# Reading a Nanobody Interface, Edit by Edit

An arginine stands on a β-strand of this target, a long, positively charged side chain with a glutamate and several greasy neighbors close by. A binder here has to deal with charge and oil at once. The target is the organic solvent tolerance-like N-terminal domain-containing protein, and the binder is a nanobody, a single antibody domain that reaches out with three loops, CDR1 to CDR3.

Every structure below is a computed model, and whether an edit strengthens, weakens or preserves binding is likewise a computed judgment, not a laboratory measurement.

Target sequence: MDRLYIHSDNLVIDQTKNQACFTGEVILWFDDMMVKTTNLEIFYKTVDNKKTIDYISIPSRLIAKRSNGQELLTATSAKYFVERKELVLLGDVIVQNKDGIIKTDKLVYYTELNNIDYSKSKN

Starting nanobody: QVQLVESGGGLVQAGGSLRLSCAASGFKLFSGIMAWYRQAPGKEREWVAAIQLIFGSTKYADSVKGRFTISRDNAKNTVYLQMNSLKPEDTAVYYCYVRAGGEYWGQGTQVTVSA

Here is the predicted structure of the unmutated complex.
């Protein structure tokens, strides 16, 4: 079971916009990652009359660490698409791993390696 | 144009080994997922193994764990599947898959394991 934990100084829920906004010393734990930032927004969607998380937006600078502590990602913003396990990092992206440092403008990271949508396969 | 080309399939006796290759062209295998899937006759395509390219993290289906190893060669833009201790139930068409902004499939390569 995948769990999502968020710590922050402040939380504001706006049900008319289907979002929750976390500010101040934001720490997010999910899958194999821990993320630190200052602003985080959860956007919900309605599926079968139930609210579920659609995606998480991190509109401010973030540091993401893998659970082993040796692999780091930094970026100026990110989005996490919960169902497809896809973390998109944007802006001055720096990856630090055991082999060195990689810099790029955009990085797509998948937190689950066997999540594929076969519905795109046609006859 | 993105293309994935598998090779290395064939006929092998049970207990034997094969090494599959998936060469990519039209993009660099820098980030995203590269994976192997397989499909036996009359069955649904199933996930076998995957590698997260930026960190080299791997994951395996329980049925192949300890027998199969996924690896990569960034200089050749190629991913491999080393298949050891092959069993008749490993018989299938093996497909290379890449998810890196888009989703891409190879043509498949046949692996046949005889008793």
């Amino acid at each position: 079971m995948d769990r999502l934990y968020i710590h922050s100084d402040n939380l504001v829920i706006d049900q008319t916009k289907n979002q929750a906004c976390f500010t101040g010393e934001v720490i997010l734990w999910f899958d194999d990652m821990m993320v630190k930032t200052t602003n985080l927004e959860i956007f919900y969607k309605t599926v079968d009359n139930k609210k579920t998380i659609d995606y998480i937006s991190i509109p401010s600078r973030l540091i993401a660490k893998r659970s082993n502590g040796q692999e780091l990602l930094t970026a100026t913003s990110a989005k996490y698409f919960v169902e497809r396990k896809e973390l998109v990092l944007l802006g001055d992206v720096i990856v630090q791993n055991k082999d060195g440092i990689i810099k790029t403008d955009k990085l797509v990271y998948y937190t689950e390696l066997n999540n594929i949508d076969y519905s795109k396969s046609k006859n | 144009q993105v293309q994935l080309v598998e090779s290395g399939g064939g006929l092998v006796q049970a207990g034997g080994s094969l090494r599959l290759s998936c060469a990519a062209s039209g993009f660099k295998l820098f980030s995203g997922i590269m994976a192997w899937y397989r499909q036996a006759p009359g069955k649904e395509r199933e996930w076998v193994a995957a590698i997260q390219l930026i960190f080299g993290s791997t994951k395996y289906a329980d049925s192949v764990k300890g027998r199969f190893t996924i690896s990569r060669d960034n200089a050749k833009n190629t991913v491999y599947l080393q298949m050891n201790s092959l069993k008749p139930e490993d018989t299938a068409v093996y497909y290379c898959y890449v998810r890196a902004g888009g989703e891409y499939w190879g043509q498949g390569t046949q692996v046949t394991v005889s008793a």

Residues are numbered sequentially along each chain, not by an antibody scheme. The arginine is target Arg66. In the starting model, binder Ser57 hydrogen-bonds to it and binder Phe55 lies against it, both from CDR2. CDR1 covers target Leu107 and its neighbors, while CDR3 sits near target Tyr110 and Ile116. Each mutant below is built on the current lead, which at first is this starting design.

## G32A and A100T

Think of G32A plus A100T as a neutral pair of edits for predicted binding; the current lead stays. Gly32 in CDR1 only brushes target Val108 and Tyr110, and Ala32 loses even that. Ala100 in CDR3 has no lasting contact, while Thr100 grazes Tyr110. Binder Arg45 and Trp105 also let go of target Tyr118. The likely reason for so little change is that both side chains are small and sit at the margin of the contact.

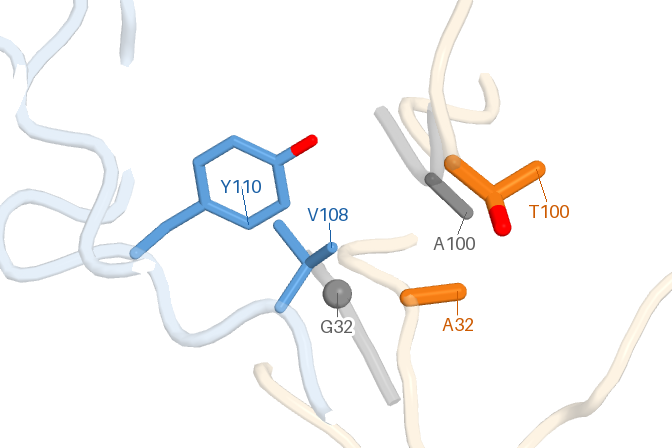
G32A and A100T beside target Val108 and Tyr110, with the old side chains in gray, the new ones in orange and the target's residues in blue. Dashes in these pictures mark polar contacts in a single prediction; the description keeps to bonds found in a majority of the models.

## F55M and T58V

F55M with T58V yields a binder that, compared with the current lead, is predicted to grip the target less firmly, so neither edit is kept. Phe55 in CDR2 lies across target Arg66, Glu71, Leu73, Val95, Asn97 and Tyr109; Thr58 merely grazes Leu113. The model can't place the mutant reliably, so its new contacts are unknown. Met is greasy but has no aromatic ring, which may matter on this broad patch, though the two edits can't be separated.

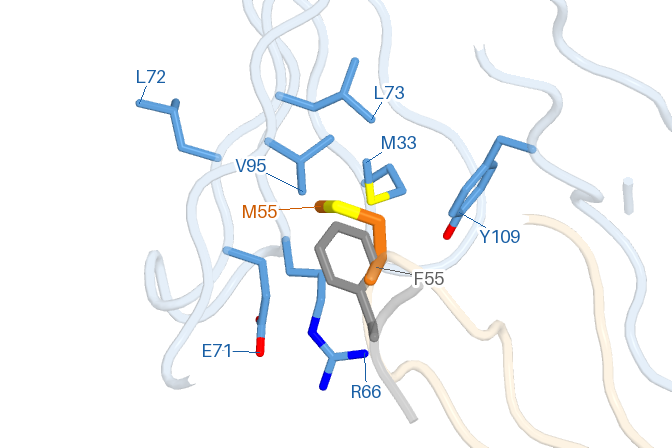
F55M among target residues including Arg66, Glu71, Leu73, Val95 and Tyr109.

## S31K

Within the binder, the S31K change sharply decreases the predicted affinity for the target, and the current lead stands. Ser31, in CDR1, is a small residue resting against target Leu107. The mutant has no trustworthy modelled position, so we can't see where Lys31 goes. A plausible reading is that a long, charged chain suits a snug spot beside a greasy leucine poorly. Since this edit is alone, the large loss belongs to it.

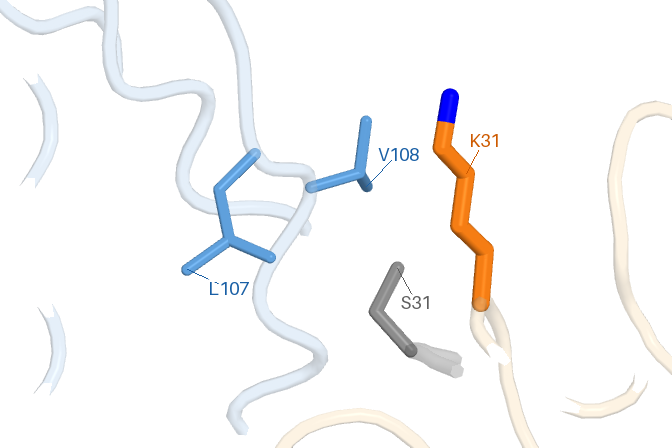
S31K near target Leu107 and Val108.

## F30V, F55H and Y97F

The predicted grip of the F30V, F55H and Y97F mutant on the target loosens, and the lead is unchanged. In the lead, Phe30 of CDR1 covers target Ile102, Thr104 and Leu107, Phe55 spans the patch around Arg66, and Tyr97 of CDR3 leans on Ile116. Again the mutant's placement is too uncertain to read. Val30 is smaller than Phe, and His55 is smaller and more polar, so lost greasy surface is a reasonable suspicion. The three edits can't be told apart.

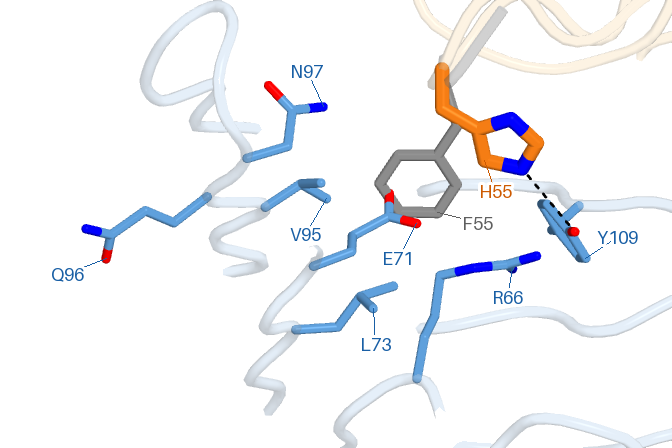
F55H among target residues including Arg66, Glu71, Leu73, Asn97 and Tyr109.

## S57D

S57D is worth a look, because it improves predicted binding to the target. It is carried forward, and the mutant becomes the current lead. Ser57, in CDR2, hydrogen-bonds to target Arg66; Asp57 forms a salt bridge with it instead. The probable reason is simple charge: a negative side chain answers a positive one. There is a possible cost, since target Asp32 is nearby and carries the same charge as the new residue.

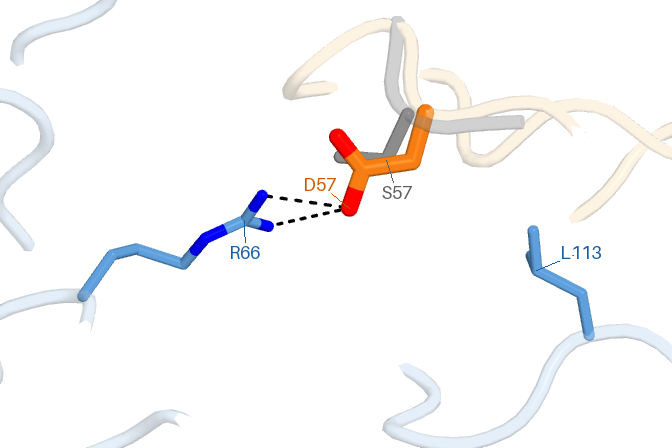
S57D near target Arg66 and Leu113.

## F30Y and I54V

If I had to sum up F30Y plus I54V in a word, it'd be better, as far as the prediction goes. Both edits are carried into the new current lead. Tyr30 still rests on target Ile102 and Thr104, gives up Leu107, and adds a hydrogen bond to Thr104. Val54, in CDR2, keeps its backbone hydrogen bond to Asn97 and its contacts with Leu107 and Tyr109, but drops Val95. Elsewhere, Trp47 loses Asn114 and Phe55 loses Val95. Tyr's added hydroxyl, on a ring that still packs, may account for the gain, but I54V came along and could share in it.

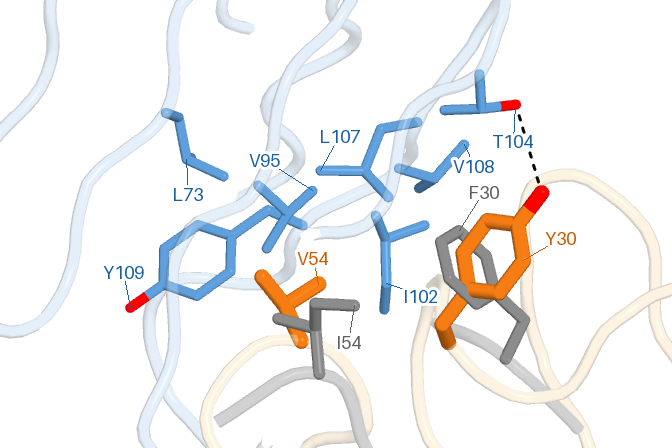
F30Y and I54V among target residues including Val95, Ile102, Thr104, Leu107 and Tyr109.

## S31L and I33F

Think of S31L plus I33F as a downgrade to predicted binding; the lead holds. In the current lead, Ser31 hydrogen-bonds to the backbone of target Val108. Leu31 gives that up and lies on Leu107 instead. Ile33, also in CDR1, touches Tyr110, Leu113 and Ile116, while Phe33 keeps only the first two. One likely factor is that a greasy Leu side chain can't replace Ser's hydrogen bond, but the bulkier Phe33 may contribute as well.

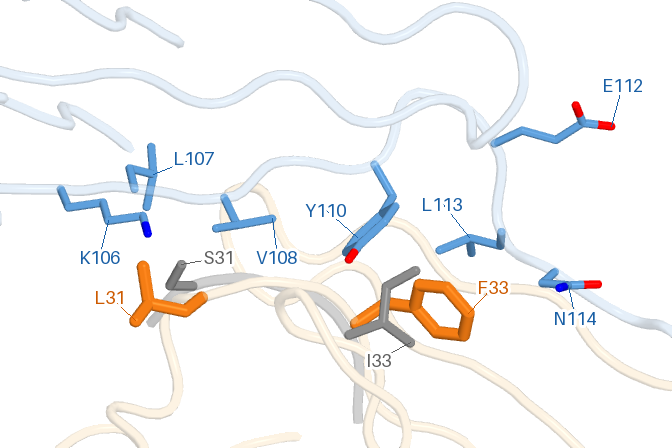
S31L and I33F among target residues including Leu107, Val108, Tyr110 and Leu113.

## Q52Y, D57Q and R99E

Q52Y, D57Q and R99E together yield a binder that, compared with the current lead, is predicted to grip the target far less firmly. None is kept. In the lead, Gln52 of CDR2 touches target Tyr109 and hydrogen-bonds to the backbone of Tyr110, Asp57 holds its salt bridge to Arg66, and Arg99 of CDR3 lies against Tyr110. The mutant's pose is unreliable. Gln57 is neutral and can't form a salt bridge, a plausible part of the loss, but no single edit can be blamed.

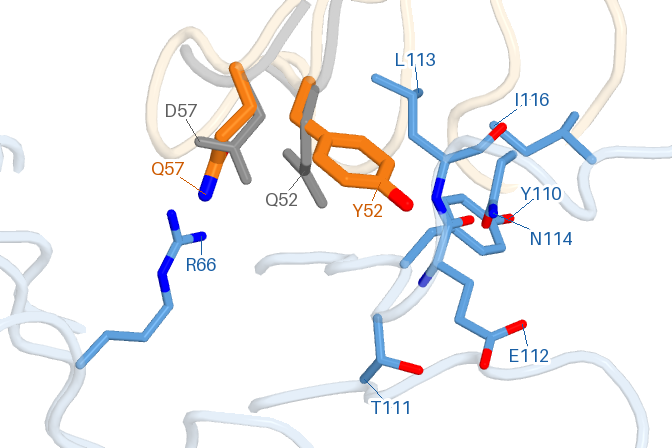
Q52Y and D57Q near target Arg66, Tyr110 and Leu113, with the mutant laid onto the earlier design's pose.

## I33V

Within the binder, the I33V change does not noticeably alter the predicted affinity for the target, and the current lead stays. Ile33 touches target Tyr110, Leu113 and Ile116, and Val33 touches the same three. Val is slightly smaller but just as greasy, so it probably fills nearly the same role.

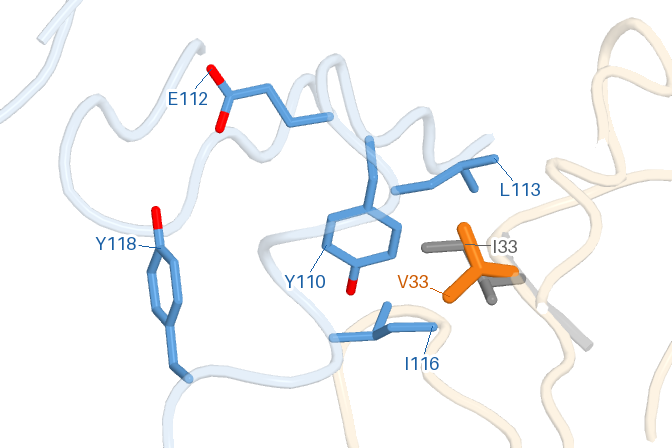
I33V near target Tyr110, Leu113 and Ile116.

## D57L

The predicted grip of the D57L mutant on the target loosens dramatically, so Asp57 remains in the lead. Leu57 still lies against target Arg66, but the salt bridge is gone. Gln52 also loses its hydrogen bond to the backbone of Tyr110. The edit stands alone, which makes the lesson cleaner: contact with Arg66 is apparently not enough when the side chain offers no charge to match it.

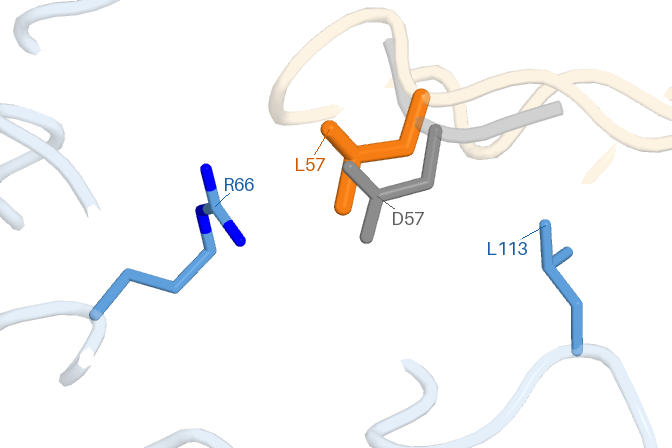
D57L near target Arg66 and Leu113.

## L29P, I33V and Y97F

L29P, I33V and Y97F are worth a look as a set, because they don't move predicted binding to the target, and the lead is kept. Residue 29, in CDR1, has no lasting target contact before or after. Val33 keeps Tyr110 and Leu113 but loses Ile116, while Phe97 gains Ile116 and Tyr118, which Tyr97 doesn't hold in the lead. Lys28 gains a salt bridge to target Asp105, Val54 and Phe55 both reach Val95, and Tyr30 leaves Thr104. The contacts alone don't explain why these apparent gains add up to no change.

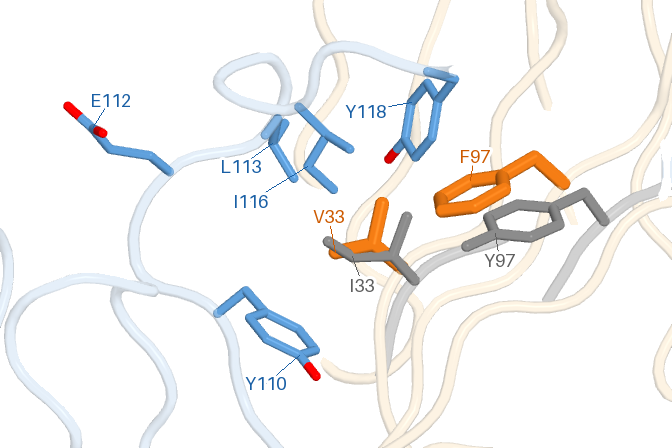
I33V and Y97F near target Tyr110, Leu113, Ile116 and Tyr118.

## Y97F

If I had to sum up Y97F in a word, it'd be neutral, at least by prediction, and the current lead stays. Neither Tyr97 nor Phe97 keeps a lasting contact with the target in these models. The edit removes one hydroxyl from a ring, and with nothing on the target relying on it, that probably costs little.

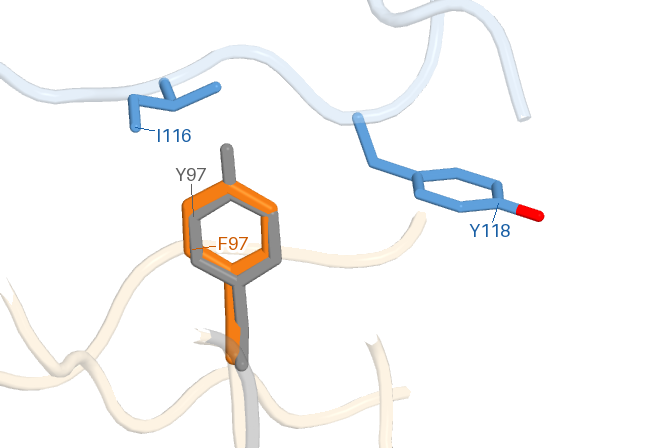
Y97F near target Ile116 and Tyr118.

## G32A and A100S

Think of G32A plus A100S as a severe downgrade to predicted binding; the lead is unchanged. In the current lead, Gly32 shares a backbone-to-backbone hydrogen bond with target Val108, and Ala32 has no lasting contact. Ala100 brushes Val108 and Tyr110, while Ser100 grazes only Tyr110. Arg99 does gain a hydrogen bond to the backbone of target Arg84. Losing the Gly32 bond may contribute, but G32A was harmless beside A100T in the starting design, where that bond was absent. The size of this drop remains only partly explained.

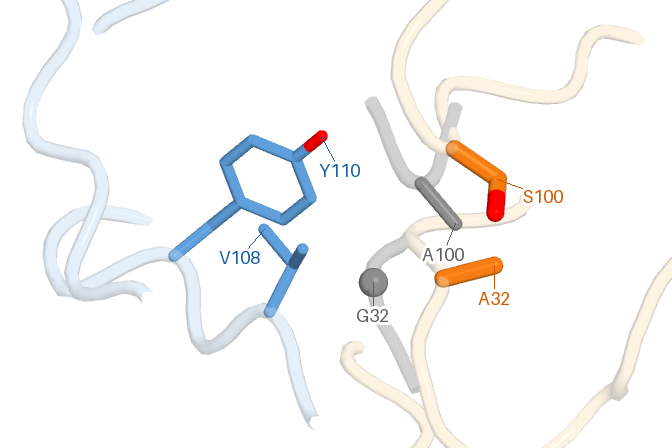
G32A and A100S near target Val108 and Tyr110.

## L29P

L29P alone yields a binder that is predicted to grip the target just as firmly as the current lead, which therefore stays. Neither Leu29 nor Pro29 touches the target for long, and that probably explains the quiet result. Around it, Lys28 gains a salt bridge to target Asp105, Trp47 meets Asn114 and Val54 meets Val95, while Tyr30 loses Thr104. These shifts don't register as a change in predicted binding.

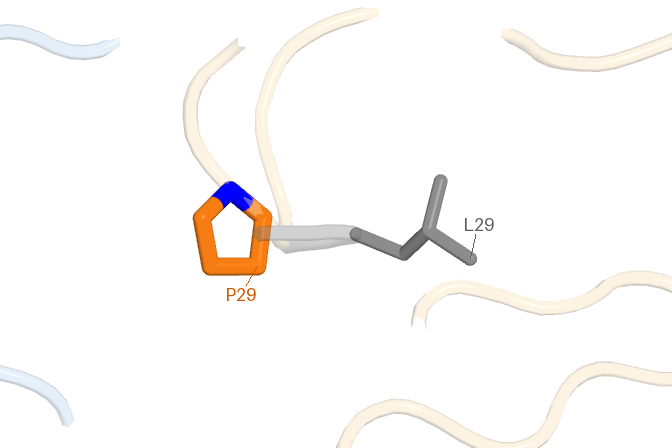
L29P in CDR1, with no target residue close enough to be drawn.

## A50S and F55I

Within the binder, the A50S and F55I changes together greatly decrease the predicted affinity for the target, and neither is kept. Ala50, in CDR2, sits against target Leu113. Phe55 covers Arg66, Glu71, Leu73, Asn97 and Tyr109. No dependable pose shows what replaces these contacts. Ile is greasy but smaller than Phe and has no ring, so it likely covers less of the patch; the polar Ser50 could also play a part.

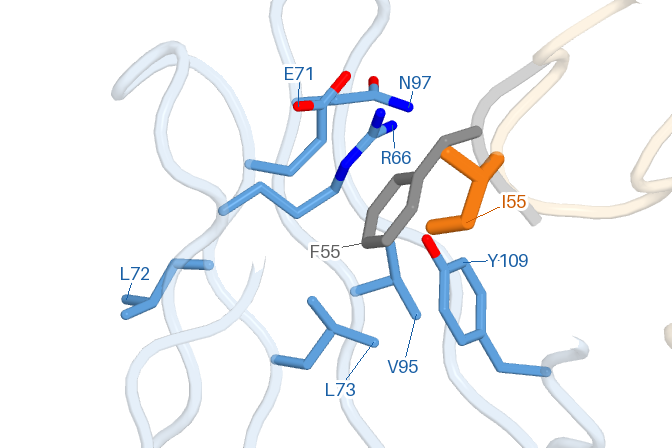
F55I among target residues including Arg66, Glu71, Leu73, Asn97 and Tyr109.

## L29P, Y97F and A100D

The predicted grip of the L29P, Y97F and A100D mutant on the target tightens. All three edits are carried forward into a new current lead. Phe97 now rests on target Ile116, Lys28 pairs with Asp105, Trp47 meets Asn114 and Gln52 adds contact with Tyr110, while Tyr30 leaves Thr104. L29P and Y97F were each neutral alone, which points toward A100D, or toward the combination. Yet Asp100 only brushes Val108 and Tyr110, just as Ala100 did, so the contacts don't show how it would help.

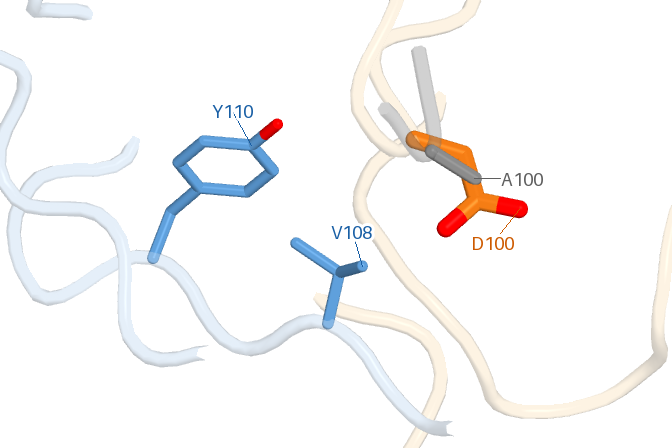
A100D near target Val108 and Tyr110.

## Y30R and R99F

Y30R plus R99F is worth a look, because it is predicted to impair binding to the target badly. The current lead stays. In that lead, Tyr30 hydrogen-bonds to target Asp99 and lies on Ile102, and Arg99 rests against Tyr110. The mutant can't be placed with confidence. Arg30 has no aromatic ring to set against Ile102, which may hurt, but the loss can't be divided between the two edits.

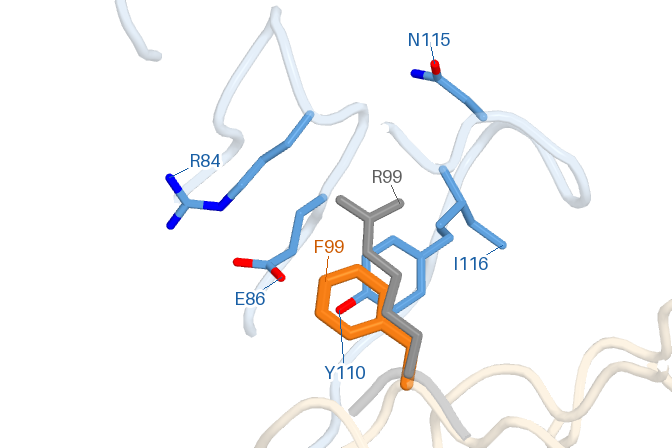
R99F near target Arg84, Glu86, Tyr110 and Ile116, with the mutant laid onto the earlier design's pose.

## The best design

The best design overall is the lead carrying S57D, F30Y, I54V, L29P, Y97F and A100D. It is predicted to bind far better than the starting nanobody, and its modelled interface is a confident one.

Best nanobody: QVQLVESGGGLVQAGGSLRLSCAASGFKPYSGIMAWYRQAPGKEREWVAAIQLVFGDTKYADSVKGRFTISRDNAKNTVYLQMNSLKPEDTAVYYCFVRDGGEYWGQGTQVTVSA

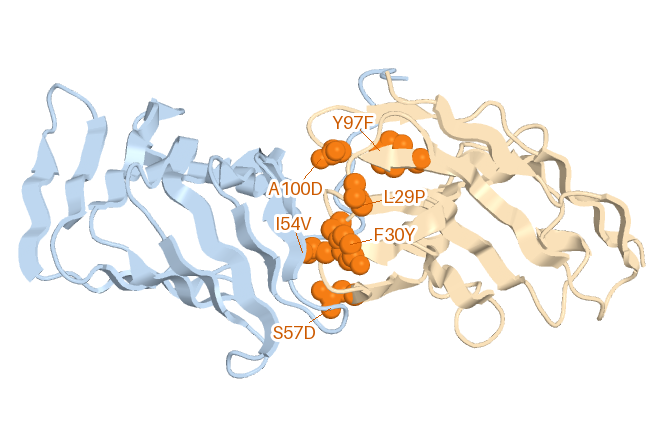
The whole complex, with the target in pale blue, the binder in pale orange and the side chains that differ from the start as orange spheres.

## What this target wants from a binder

The predictions favor a negative charge at binder position 57, facing target Arg66. Asp beats Ser there, and Leu alone is far worse. Next door, position 55 appears to want a large, greasy aromatic ring: mutants with Met, His or Ile all fall behind, though each carried other edits too.

In CDR1, position 31 favors a small polar residue. Lys alone does great harm, and Leu does poorly in company. Position 30 seems to suit Tyr, which combines a ring with a hydrogen bond, while position 33 accepts Ile or Val equally. Gly32 is best left alone in the improved design, though the evidence there is mixed.

Some preferences are more tentative. Gln52, Ala50 and Arg99 all make contacts worth keeping, but they were changed only alongside other residues. Val54 holds Asn97 through its backbone and came in with a successful pair. Position 97 takes Tyr or Phe, and Asp100 looks promising without a clear structural reason.

What to avoid, on these predictions, is removing the charge that faces Arg66, shrinking the ring beside it, or forcing bulk into the tight spot next to Leu107.